Shaping a nanobody interface against DoeX

The target is the transcriptional regulatory protein DoeX, and the binder is a nanobody, or VHH. Every structure described here is a prediction, and every change in binding is computed from those structures rather than measured. Residues are numbered sequentially along each chain, without an antibody numbering scheme.

Target sequence: MKLDRYDLKILEILSRDGRITKSKLAEAINLSVSPCWERVRRLEKAGVIEGYGARLNTDVLVKRTPVWVQIELKAHNAESFARFEALVHDTPEVTECVAVGGGVDYLVKFEATTIDTYQRLIDEWLVSDVGIERYFTYIVTKTVKRPSASISIDDLAT

Starting nanobody: QVQLAETGGGLVQPGGARTLSCAASESIDNFKAMGWYRQAPGKPRELVAEIARTDFAVYGDSLKGRFTISRDNAANTVNLQMNNLAPEDTALYYCNARVYIDGWRVDYWGQGTQVTVSS

The two are predicted to dock like this:
Amino acid sequence: MKLDRYDLKILEILSRDGRITKSKLAEAINLSVSPCWERVRRLEKAGVIEGYGARLNTDVLVKRTPVWVQIELKAHNAESFARFEALVHDTPEVTECVAVGGGVDYLVKFEATTIDTYQRLIDEWLVSDVGIERYFTYIVTKTVKRPSASISIDDLAT
Amino acid sequence: QVQLAETGGGLVQPGGARTLSCAASESIDNFKAMGWYRQAPGKPRELVAEIARTDFAVYGDSLKGRFTISRDNAANTVNLQMNNLAPEDTALYYCNARVYIDGWRVDYWGQGTQVTVSS
Repeated sequence: MKLDRYDLKILEILSRDGRITKSKLAEAINLSVSPCWERVRRLEKAGVIEGYGARLNTDVLVKRTPVWVQIELKAHNAESFARFEALVHDTPEVTECVAVGGGVDYLVKFEATTIDTYQRLIDEWLVSDVGIERYFTYIVTKTVKRPSASISIDDLAT
Repeated sequence: QVQLAETGGGLVQPGGARTLSCAASESIDNFKAMGWYRQAPGKPRELVAEIARTDFAVYGDSLKGRFTISRDNAANTVNLQMNNLAPEDTALYYCNARVYIDGWRVDYWGQGTQVTVSS
């Protein structure tokens, strides 16, 4: 699908304000409402826009203790990685996991209600057949910046 | 200097049962996991069972539910109940204890106890 500069502006604005009205979106990109809305529908149908949702301040809704864990596996092959990643997918308390280079294999974020809950979960992982060779636990003391869904049109430009 | 002592090995008839016990020189609560491995002649050492400090247990694929691992904090032992033993279970059975020191996995091993299932 080829995106033009109007499509890119729509994506930039919606990434920051998914509740913007049709008329305000059209005004912001210098189109009339009908052609603006047709572009939005086309982007949704093509899967470029996956959906809309609220960002929640979970700190006021539930107390959680975020914990980052760096993990190194004993074996570095496709079977070993798939086994570990399946365990990650099956653990609801894990809210983020990335594979990394540079001496560790994964960074894993646990969001558990207590440190004791985290300790029980990691202990169960250590007896699982995933072959954890090394791990370090980093208890989050402060969240300095949260992920943003915002995109700049410059990031999207070719 | 962690020392692990296995007991309960010996000769057993096919279909028989045995309980192996592993005593540790320090509290079994000091380890992230303890368990049992076995090695038959000419084969690599394989996992039989291991149990986390939380009592969460994992078993080797070949055991078909015949074995049960448990912790006995009062006796300071980790025990392996083996049922319906067959000649293929003949092996040297090792106790293992696992900790993480400076993030690194460290395993301690016992000397092993022989289980022989005679025909």

The starting design sits across a helix and a neighboring strand of DoeX. At the helix, the nanobody's K32 in CDR1 and R53 in CDR2 form salt bridges with target D123, and K32 also rests against target L126. CDR2 residues E50, A52, F56 and V58 gather around target V127, while F56 also meets target E124 and binder T54 leans on target R120.

CDR3 spans the helix and the strand. Its R98 hydrogen bonds to the backbone of target L126, and its Y100 lies against target L126 and Y135 while bonding to the backbone of I132, in a target loop. Binder G103 and R105 make backbone-to-backbone hydrogen bonds with target Y135 and E133, respectively. Between them, binder W104 covers target E133 and R134.

1. The first round pairs F56T+R105E, and predicted affinity decreases. The variant cannot be placed on DoeX with confidence, so its contacts are unknown. Threonine removes the CDR2 ring that lies against target E124 and V127, while glutamate puts a negative charge in CDR3 beside target E133. Either could be responsible, and the starting sequence remains the working design.

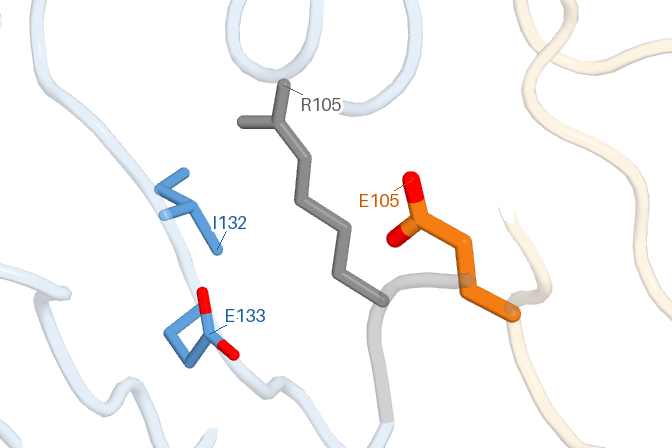
R105E near target I132 and E133, with the variant overlaid on the earlier pose, the old side chain in gray, the new one in orange and target residues in blue. In every panel, a dashed line is a polar contact in that particular model; some don't hold up in repeat predictions, and the text doesn't count them.

2. W104Q, in CDR3, is predicted to boost binding. Tryptophan only rests against target E133 and R134, whereas glutamine hydrogen bonds to both and still lies along R134. An amide can both donate and accept hydrogen bonds, which probably suits this oppositely charged pair better than a large ring does. W104Q joins the working design.

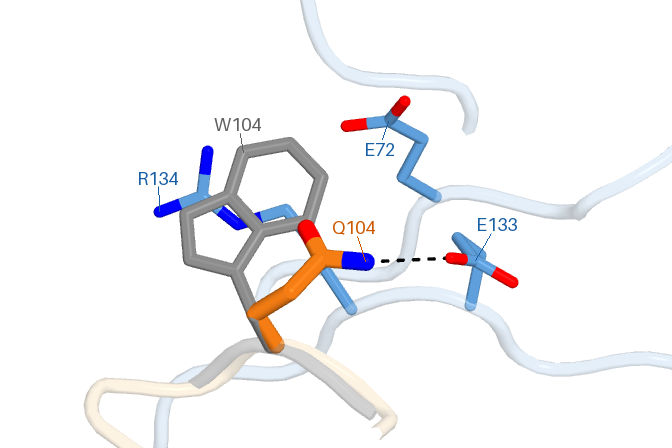
W104Q with target E72, E133 and R134.

3. With E50Q in CDR2, the modelled interaction gets stronger. In the current working design E50 only grazes target V127, but glutamine settles against it. The two side chains are nearly the same size, so the likely benefit is the removal of a charge next to a hydrophobic residue. The working design now carries E50Q+W104Q.

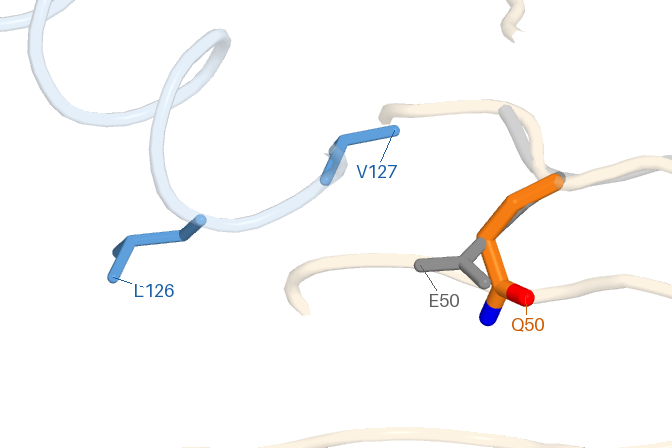
E50Q beside target L126 and V127.

4. Q104Y is computed to be unfavorable. Tyrosine hydrogen bonds to target R134 and lies against it, but gives up glutamine's bond to target E133. The original tryptophan also lacks that bond, which suggests that a polar link to E133 is worth more here than aromatic surface. Q104 stays.

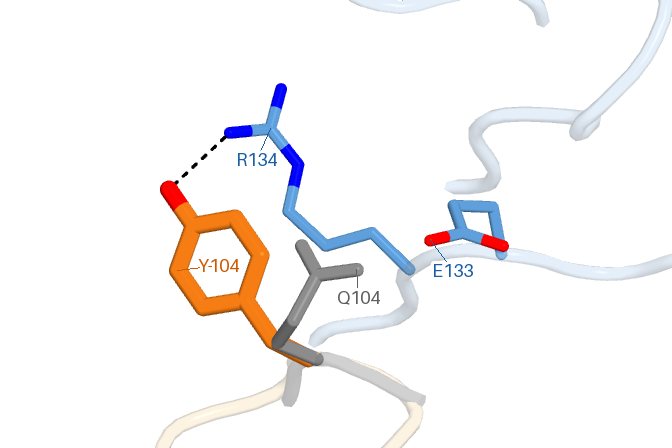
Q104Y next to target E133 and R134.

5. D102P, in CDR3, makes a far poorer predicted binder. The aspartate only brushes target R134 and F136, yet the proline variant has no reliable placement. With so little direct contact to lose, the cause may lie in the loop itself: proline restricts the backbone and could distort the adjacent stretch that pairs with the target strand. D102 is retained.

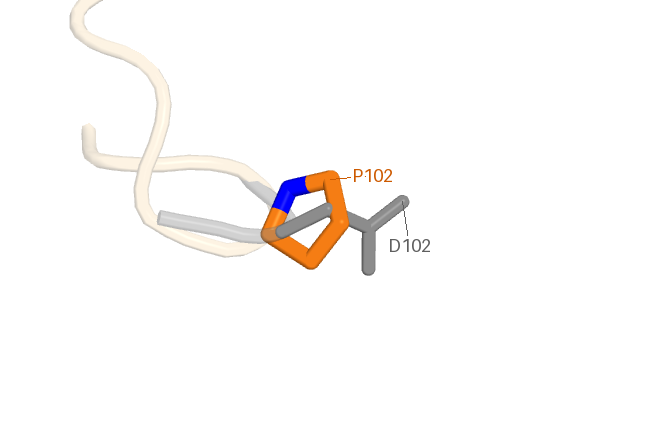
D102P on the nanobody, with no target residue near enough to be drawn.

6. Together, G103Y+Q104E are predicted to diminish binding. Binder Y103 keeps the backbone bond to target Y135 and adds contact with F136. Binder E104 lies against target R134 and forms a salt bridge with it, but loses the hydrogen bond to E133. Repulsion from E133 or the loss of glycine's flexibility might outweigh the gains, though this round cannot separate the two. Neither substitution is kept.

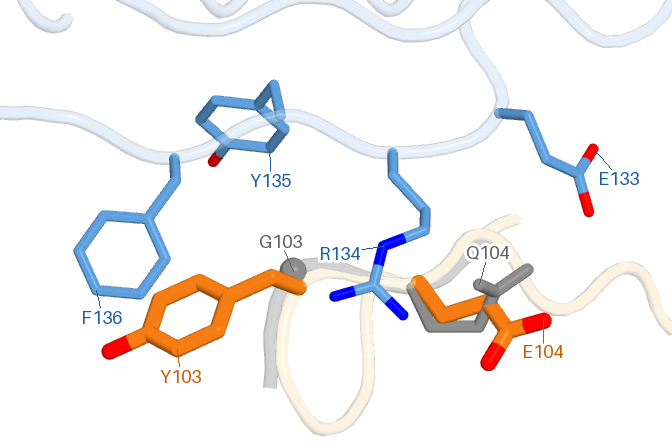
G103Y+Q104E along target E133, R134, Y135 and F136.

7. F56H leaves predicted affinity about the same. Phenylalanine touches both E124 and V127 on the target helix, while histidine keeps only E124. A flat, more polar ring may suit that glutamate well enough to offset the missing valine contact. With no clear gain, the working design keeps F56.

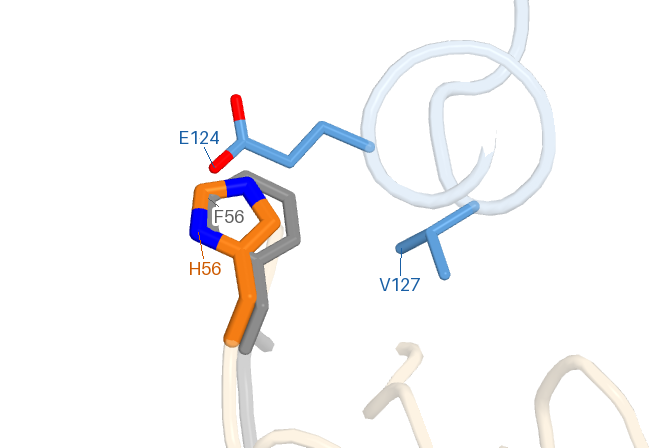
F56H with target E124 and V127.

8. With G103K, predicted affinity decreases sharply. The contacts do not explain this, since lysine preserves the backbone bond to target Y135 and gains contact with F136, just as tyrosine does in round 6. One possibility is that the loop needs a backbone shape that glycine adopts most easily. G103 remains in place.

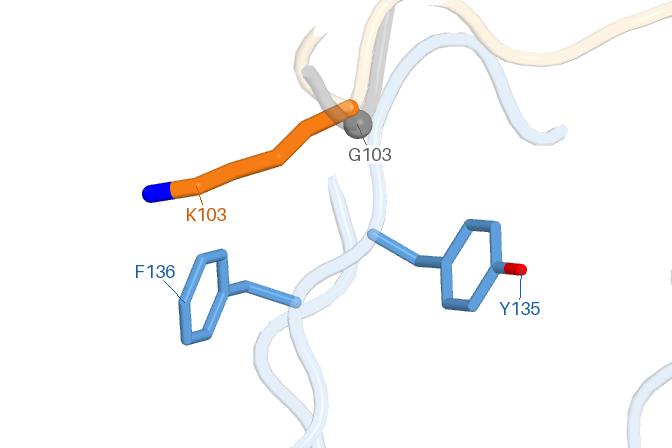
G103K beside target Y135 and F136.

9. R105Y is computed to be strongly unfavorable. Arginine lies against target E133 and pairs with its backbone, whereas the tyrosine variant yields no trustworthy binding geometry. Tyrosine could in principle make the same backbone bond, so the side chain appears to matter, perhaps because a flexible, positive group suits the acidic E133. The working design holds on to R105.

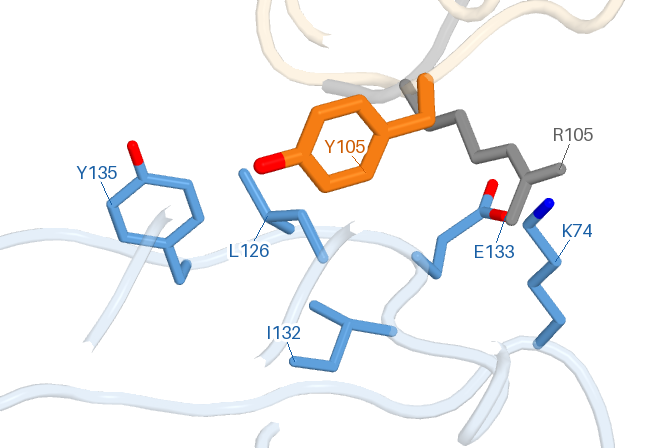
R105Y among target K74, L126, I132, E133 and Y135.

10. F56L gives a poorer predicted binder and is set aside. Leucine stays against target E124 but loses V127. Histidine loses the same contact without a clear penalty, so that loss alone cannot account for the result. The comparison suggests that a flat aromatic ring serves this position better than a branched hydrophobic chain.

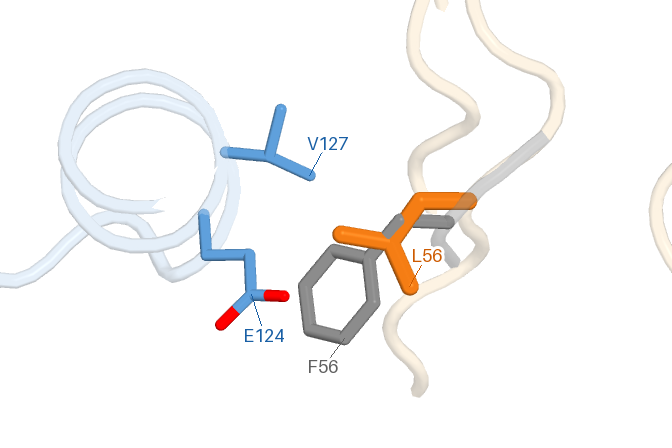
F56L with target E124 and V127.

11. With A52L+R98L, the modelled interaction gets much weaker. In the working design, A52 in CDR2 sits against target V127, and R98 in CDR3 bonds to the backbone of target L126. The variant's position is too uncertain to assign new contacts. Leucine might crowd the helix at binder position 52 or fit poorly at 98, but the effects cannot be told apart, and both are dropped.

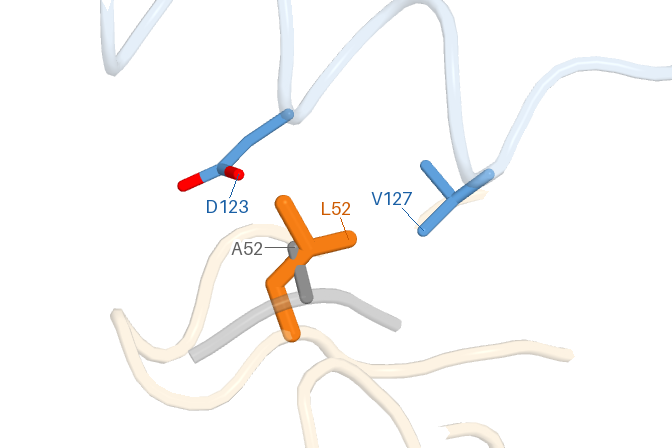
A52L near target D123 and V127.

12. Y100R is predicted to diminish binding greatly. Tyrosine does two jobs in CDR3, nestling against target L126 and Y135 and hydrogen bonding to the backbone of I132. With arginine, no dependable complex emerges. Although arginine can donate hydrogen bonds, its charge and flexibility are probably a poor match for this largely hydrophobic spot. Y100 stays.

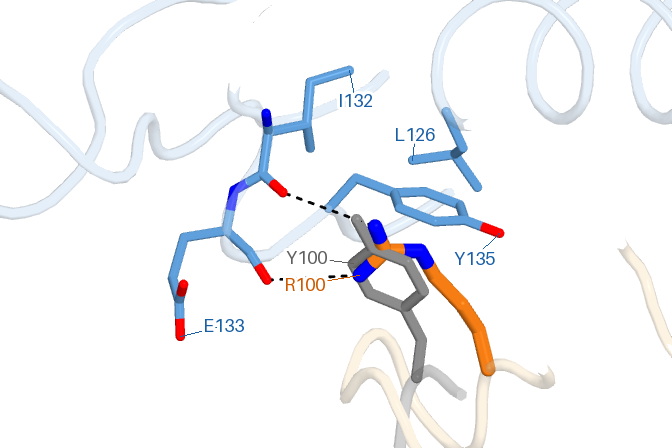
Y100R with target L126, I132, E133 and Y135.

13. Y100N also produces a far poorer predicted binder, again with no well-defined placement. Asparagine is neutral, so unwanted charge cannot be the whole story at this position. It is likely too short and polar to cover target L126 and Y135 while reaching the I132 backbone. The working design is unchanged.

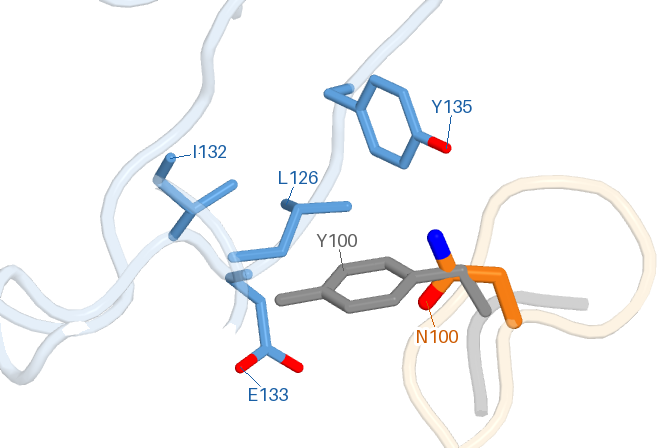
Y100N overlaid on the earlier pose, with target L126, I132, E133 and Y135.

14. With A52N+R98M, predicted affinity increases. Binder N52 trades alanine's close contact with target V127 for glancing ones with D123, E124 and V127. Binder M98 replaces arginine's hydrogen bond to the target L126 backbone with packing against that residue, and elsewhere Q104 settles against target E133. A flexible, unbranched methionine may fit the hydrophobic L126 well, but neither substitution is tested alone, so the credit belongs to the pair. Both enter the working design.

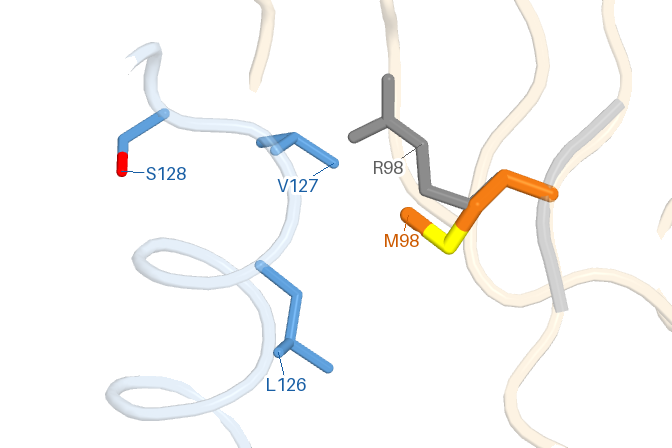
R98M beside target L126, V127 and S128.

15. Y100E makes the modelled interaction far weaker, and the variant cannot be positioned reliably. Glutamate has no ring to lay against target L126 and Y135, and when charged it cannot donate a hydrogen bond as tyrosine's hydroxyl can. It may also be repelled by target E133 nearby. Y100 is kept.

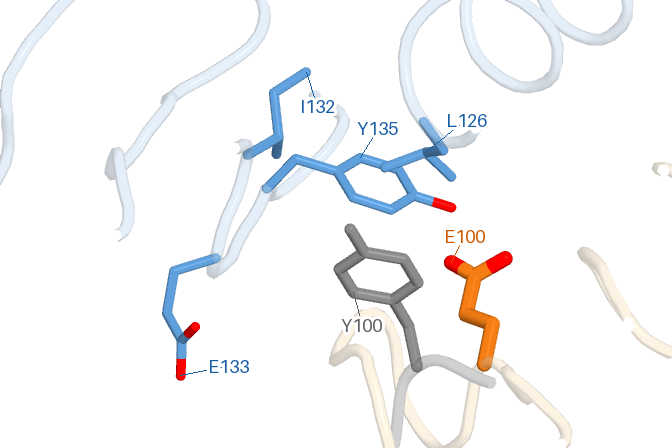
Y100E among target L126, I132, E133 and Y135.

16. A33W, in CDR1, is computed to be highly unfavorable. Alanine makes only faint contact with target V127, and the tryptophan variant has no credible bound arrangement. A light contact need not mean there is room to fill: the bulky ring may collide with the helix or displace neighboring binder side chains. A33 stays.

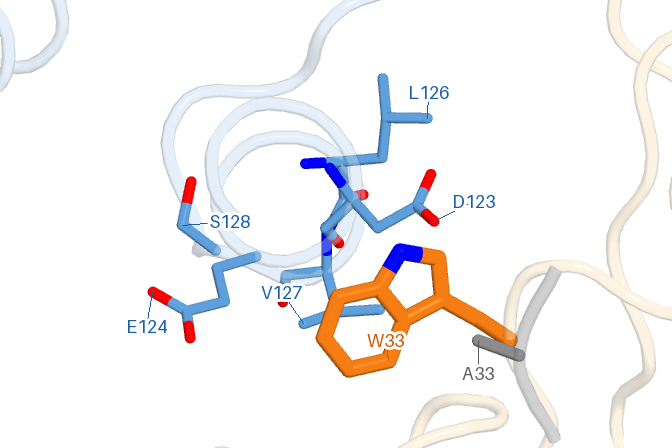
A33W overlaid on the earlier pose, near target D123, E124, L126, V127 and S128.

The best design overall carries E50Q+A52N+R98M+W104Q. It is a far better predicted binder than the starting nanobody, although its interface is modelled with only moderate confidence.

Final nanobody: QVQLAETGGGLVQPGGARTLSCAASESIDNFKAMGWYRQAPGKPRELVAQINRTDFAVYGDSLKGRFTISRDNAANTVNLQMNNLAPEDTALYYCNAMVYIDGQRVDYWGQGTQVTVSS

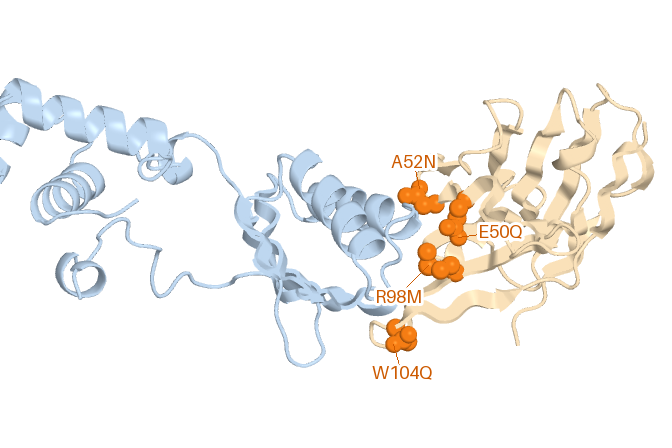
The whole final complex, with DoeX in pale blue, the nanobody in pale orange and the side chains that differ from the start as orange spheres.

On the DoeX helix, the predictions favor mostly uncharged packing around L126 and V127. Binder Q50, F56 and V58 surround V127, while M98 and Y100 meet L126, and K32 adds a salt bridge to target D123. Binder position 56 does best with a flat ring, either phenylalanine or histidine. Asparagine at 52 and methionine at 98 are favored as a pair.

Toward the strand, the predictions favor tyrosine at binder position 100, where it combines packing with a hydrogen bond to the target backbone. They also favor glycine at 103 and arginine at 105, which pair with the backbone of target Y135 and E133, and a neutral glutamine at 104 that hydrogen bonds to E133. The binder changes they argue against are charged or short polar residues at 100, proline at 102, side chains added at 103, aromatic rings at 104 or 105, leucine at 56 or at both 52 and 98, and tryptophan's bulk at 33.